Researcher: The starting design is a nanobody against the glycine cleavage system transcriptional repressor from Alteromonadales.

Target: MSDLFLVTATGEDKPGTLNRLADITHSHQGKWLSSRVVNLDGQVACIFKVQVPQKNTQALQQALLAVDDLHLSINGCKPAHLSQSESLSLVIDAEDRPGLINDITRLLVGHGVNVNKLECHRMSVPEAGGSVFTAELDLMVPDSENTAGIIAEIEGLQSQMVVNQVH

Starting nanobody: DVQLVESGGGLVQPGGSLRLSCAASESLYRIDFLAWYRQGPGEQRELVAVIVSPRLTMYADSVKGRFTISRDNAKNMVYLLMSNLRPEDTAVYYCNRDGDAPWGQGTQVTVSS

How does it sit?

Modeller: All structures and binding effects here are computed, with no experiment behind them. Numbering is sequential along each chain, not an antibody scheme.

The nanobody lies mainly against the target's strands. In CDR1, F33 rests on target H121, R122, M123, V132 and T134, while D32 hydrogen-bonds to target H121. In CDR2, V52, L56 and M58 cover a patch around target D93, E95 and V132. Framework residues L47 and D61 make backbone hydrogen bonds to E127 in a target loop, and D98 of CDR3 meets target M123.

Researcher: What does R97G in CDR3 do?

Modeller: Predicted binding is essentially unchanged. Arginine and glycine both only graze target M123, so the side chain seems to contribute little. The starting sequence remains the working design.

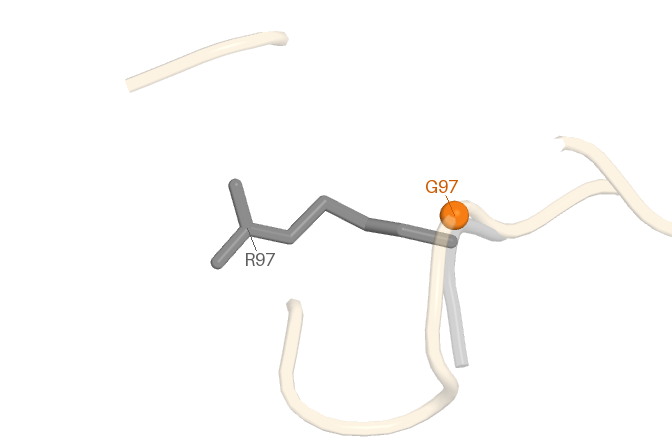
R97G, with no target residue near enough to draw; close-ups show old side chains in gray, new ones in orange and target residues in blue. These views use one predicted model apiece and draw its polar contacts as dashes; a bond that most other predictions lack is treated as absent in the text.

Researcher: And D32N in CDR1?

Modeller: It is computed to be neutral and is not kept. Asparagine preserves the hydrogen bond to target H121 and the contact with T134, suggesting that the charge is dispensable.

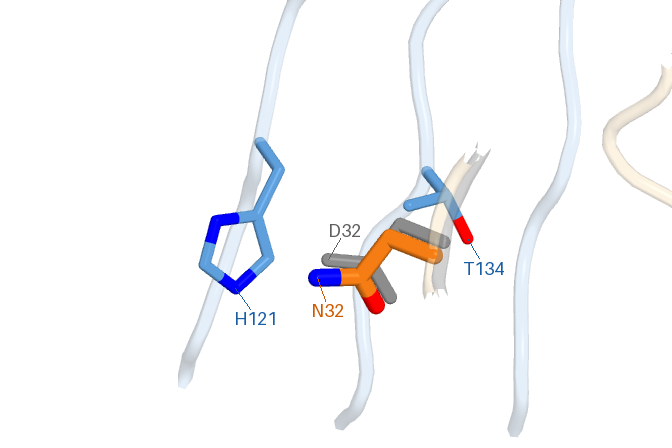
D32N beside target H121 and T134.

Researcher: What about A35S in CDR1 with L56F in CDR2?

Modeller: The pair is predicted to strengthen binding, and both enter the working design. Phenylalanine keeps leucine's contacts with target D93, A94 and Q160 and adds E95, V132 and V162. Nearby, binder S53 and R55 gain hydrogen bonds to target D93 and N164, respectively. Binder A35 only brushes target M123, and serine has no lasting contact. The broader ring is a plausible cause, but this design does not separate the changes.

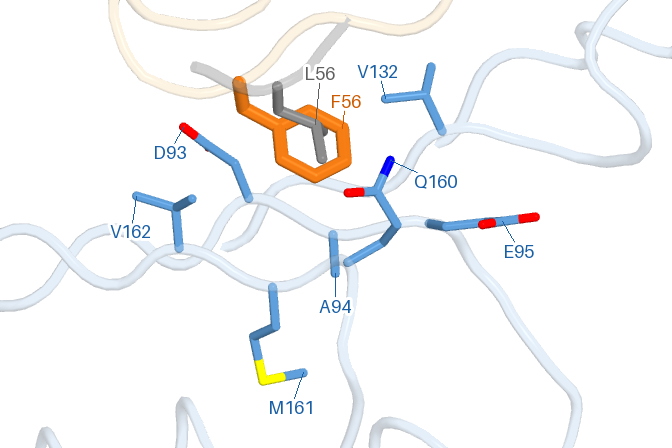
L56F among target D93, A94, E95, V132, Q160 and V162.

Researcher: How do F33L in CDR1 and S53N in CDR2 fare together?

Modeller: They are computed to be strongly unfavorable and are dropped. They replace the ring lying across target H121, M123 and V132 and the serine bonded to target D93. No reliable pose emerges, so I cannot describe new contacts or divide the blame.

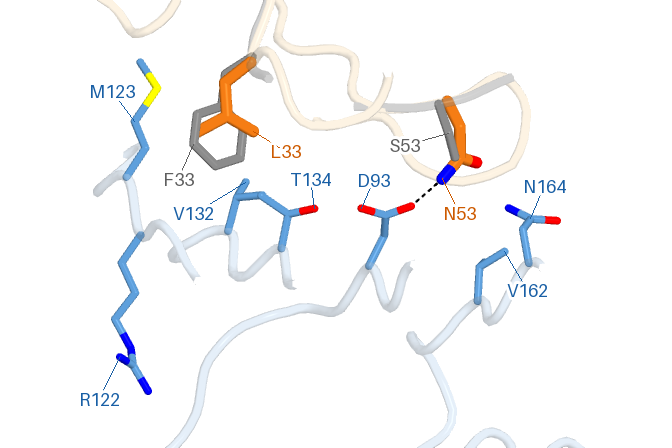
F33L and S53N with target D93, R122, M123, V132, T134, V162 and N164.

Researcher: Suppose D32L is paired with F56M, in those same loops?

Modeller: That is predicted to weaken binding, so neither stays. Leucine touches target H121 and T134, but its side chain cannot hydrogen-bond. Methionine retains target D93, A94 and E95 while losing V132, Q160 and V162, and binder R55 loses its bond to target N164. Either the lost polar contacts or the reduced coverage could matter.

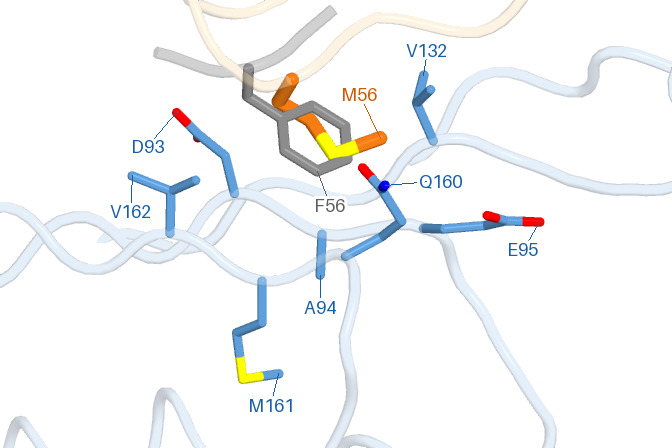
F56M with target D93, A94, E95, V132, Q160 and V162.

Researcher: What happens with F33S alone?

Modeller: Binding is predicted to weaken sharply, and F33 stays. The variant cannot be placed with confidence. A small polar serine presumably cannot replace a broad ring over target M123, V132 and their neighbours.

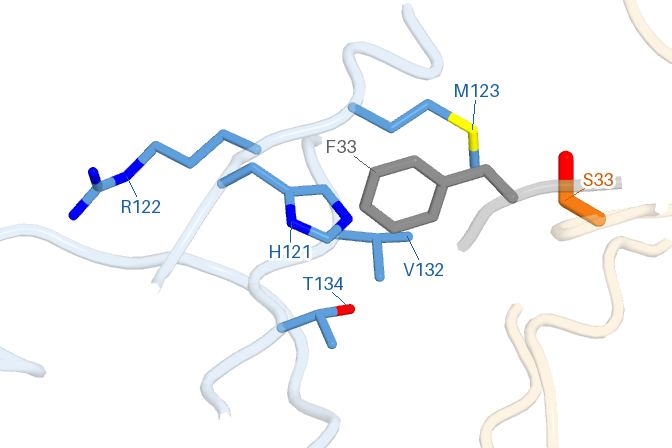
F33S with target H121, R122, M123, V132 and T134.

Researcher: And D32N combined with R55G in CDR2?

Modeller: The computed effect is about nil, leaving the working design as it is. Binder N32 keeps the bond to target H121. Glycine gives up arginine's salt bridge to target E155, its hydrogen bond to N164 and most of its contact with V162. The contacts do not explain why those losses cost so little.

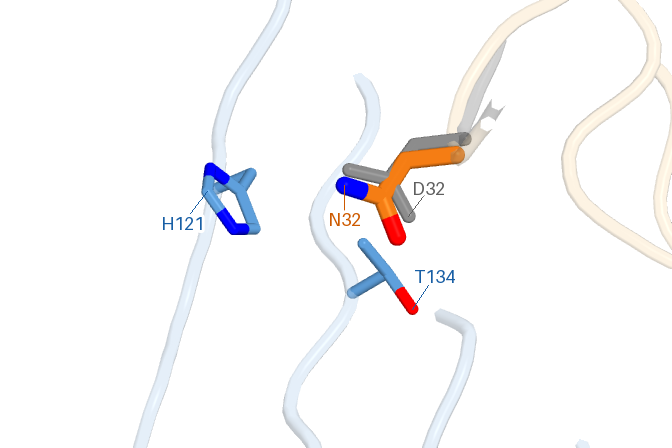
D32N next to target H121 and T134.

Researcher: What does P54A in CDR2 do?

Modeller: It is computed to be favorable and joins the working design. Proline makes no consistent contact, whereas alanine sits against target D93, V162 and N164. Binder residues 53 through 56 now all make backbone hydrogen bonds to target D93, although the side-chain bonds of S53 and R55 disappear. Proline lacks a backbone NH and restricts the chain, so replacing it probably lets the loop settle around the aspartate.

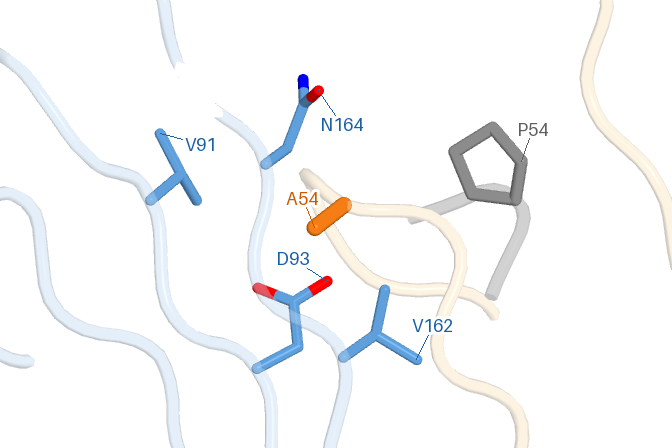
P54A with target V91, D93, V162 and N164, the old binder laid onto the new pose.

Researcher: How about M58K, further along CDR2?

Modeller: This change is predicted to weaken binding and is left out. Lysine forms a salt bridge with target E95 but loses methionine's packing on V125, A128 and V132. Binder S53 also loses its backbone bond to target D93. New contacts from binder R30, including a salt bridge to target E136, apparently do not compensate.

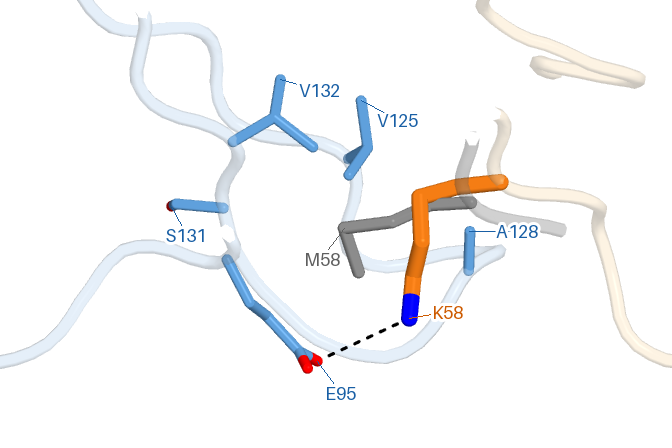
M58K with target E95, V125, A128, S131 and V132.

Researcher: And its neighbour, Y59R?

Modeller: Predicted binding holds level, and Y59 stays. Either residue only skims target A128, leaving little to gain or lose.

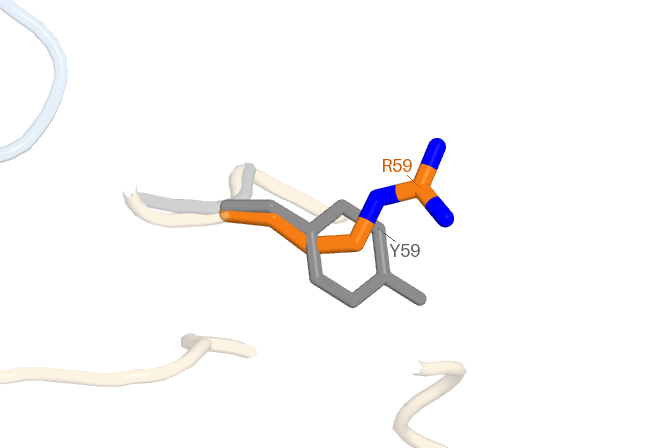
Y59R, with no target residue close enough to draw.

Researcher: What does R55G do by itself?

Modeller: It is predicted to strengthen binding and is carried forward. With A54 in place, arginine's contact is a backbone bond to target D93, which glycine keeps. Binder A54 gains contact with target V91 and a backbone bond to N164, while some framework packing is lost. Glycine's flexibility may help the rearranged loop fit. The earlier neutral design containing R55G had both P54 and D32N, so context seems to matter.

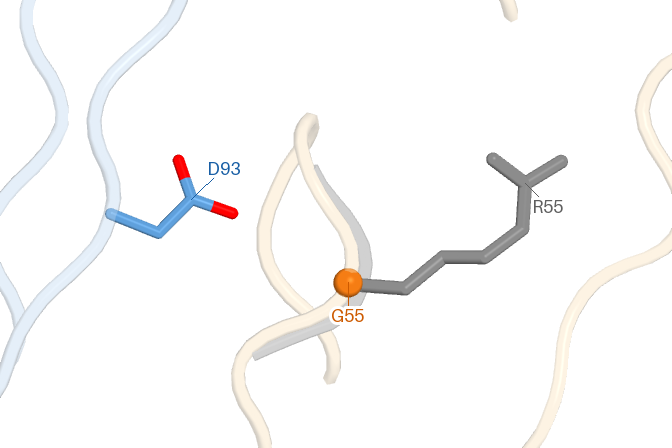
R55G beside target D93.

Researcher: What about V52A in CDR2?

Modeller: It is computed to make little difference and is not adopted. Alanine still meets target D93 but no longer reaches V132 or T134. Binder V50 gains contact with target M123, perhaps offsetting that.

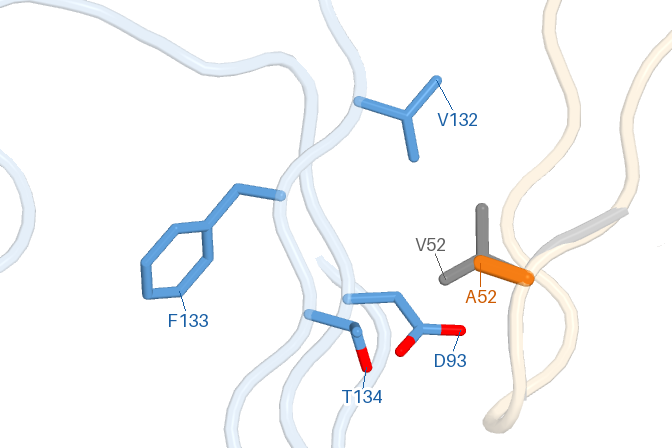
V52A with target D93, V132, F133 and T134.

Researcher: And S53A together with M58K?

Modeller: The pair is neutral in the prediction, so neither is kept. Alanine holds the backbone bond to target D93 but loses serine's bond to T134. This time lysine bridges to target E95 while still lying against V125, A128 and V132, and it bonds to the A128 backbone. That retained packing may explain the contrast with M58K alone, though both S53A and R55G distinguish this design from that one.

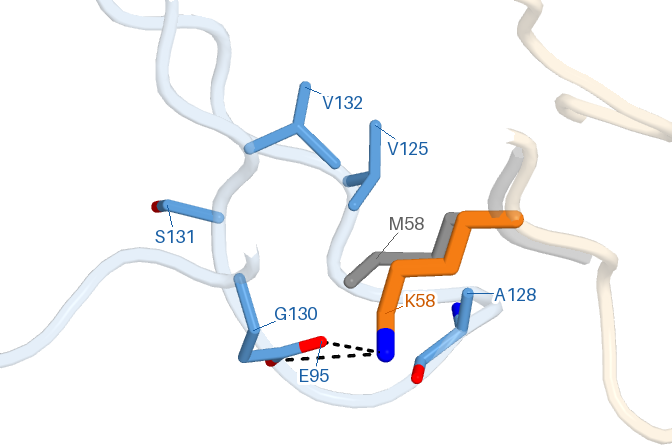
M58K among target E95, V125, A128, G130, S131 and V132.

Researcher: How does A54S fare in CDR2?

Modeller: It is computed to be unfavorable, so A54 remains. Serine adds hydrogen bonds to target N164 and the V91 backbone, but packing on V91 goes, as does the backbone bond from binder F56 to target D93. The hydroxyl may cost more in lost hydration and loop fit than its bonds repay.

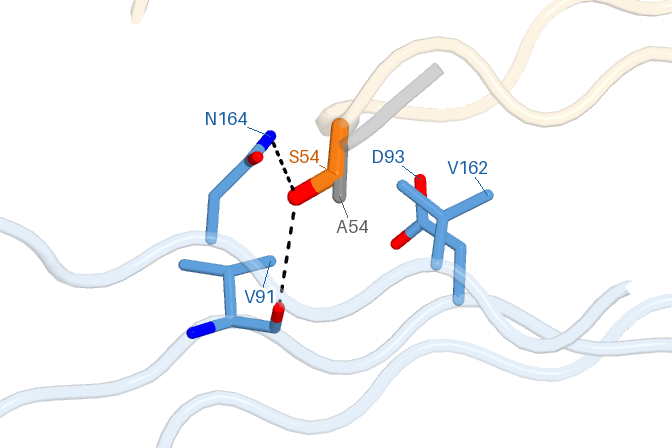
A54S with target V91, D93, V162 and N164.

Researcher: What about Y59L?

Modeller: No real shift in binding is predicted, and the change is set aside. Leucine, like tyrosine, hardly reaches target A128. Binder A54 and M58 lose contact with target V162 and S131, respectively, without evident cost.

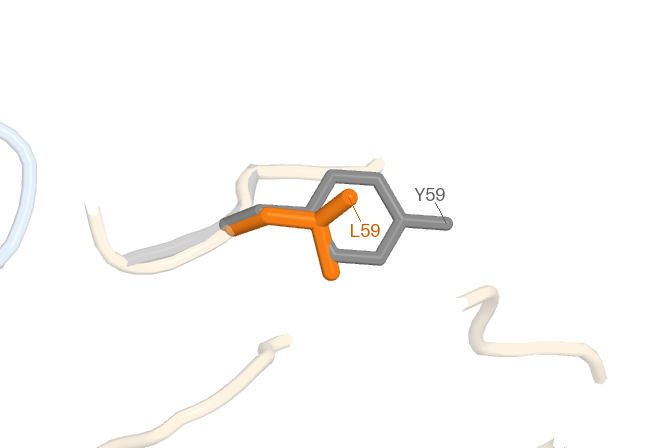
Y59L, with no target residue within drawing range.

Researcher: And S53T?

Modeller: That is computed to be neutral, and S53 stays. Threonine preserves the backbone bond to target D93 and the hydroxyl bond to T134. It also reaches target V91, with no apparent benefit.

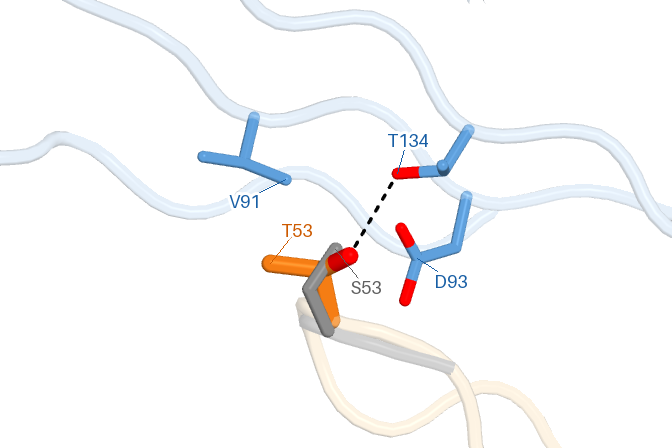
S53T with target V91, D93 and T134.

Researcher: What if V52A and S53A are combined?

Modeller: Predicted binding is about the same, and neither is adopted. Contacts from these positions to target V132 and T134 vanish, but both alanines still engage D93, and binder V50 picks up target M123. At position 53, the backbone seems more important than the hydroxyl.

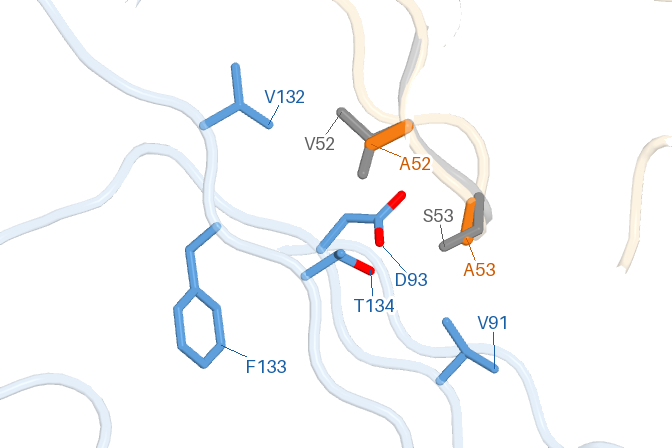
V52A and S53A with target V91, D93, V132, F133 and T134.

Researcher: Which design comes out best overall?

Modeller: The one carrying A35S, P54A, R55G and L56F. It is predicted to bind far more strongly than the start, with a confidently modelled interface.

Its sequence: DVQLVESGGGLVQPGGSLRLSCAASESLYRIDFLSWYRQGPGEQRELVAVIVSAGFTMYADSVKGRFTISRDNAKNMVYLLMSNLRPEDTAVYYCNRDGDAPWGQGTQVTVSS

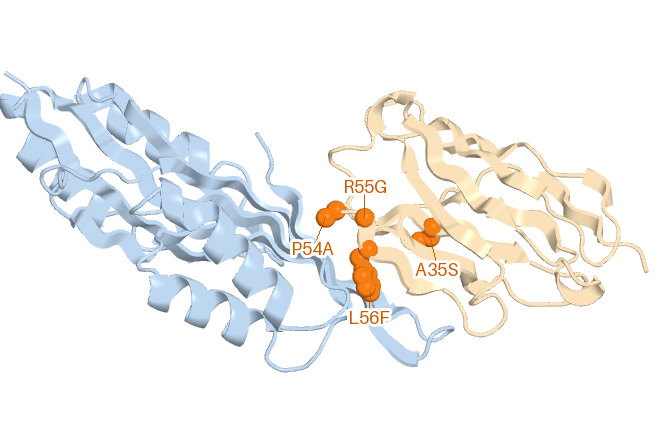
The whole final complex, with the target pale blue, the binder pale orange and side chains that differ from the start as orange spheres.

Researcher: So what does this target want from a binder?

Modeller: The predictions favor two aromatic anchors: F33 over target H121, M123 and V132, and F56 across target D93 to E95 and Q160, although the evidence for F56 comes from paired changes. They also favor a CDR2 turn that offers its backbone to target D93, with a small nonpolar alanine at 54 and glycine beside it at 55. Binder position 58 suits a long side chain that stays against target V125, A128 and V132, while the framework keeps its backbone bonds to target E127.

There is latitude at binder positions 52, 59 and 97, and 53 accepts alanine or threonine. Position 32 accepts aspartate or asparagine. The predictions argue against shrinking F33, placing proline or serine at 54, or trading the packing at 58 for a salt bridge. Extra polar contacts do not reliably improve predicted binding when the surrounding fit is lost.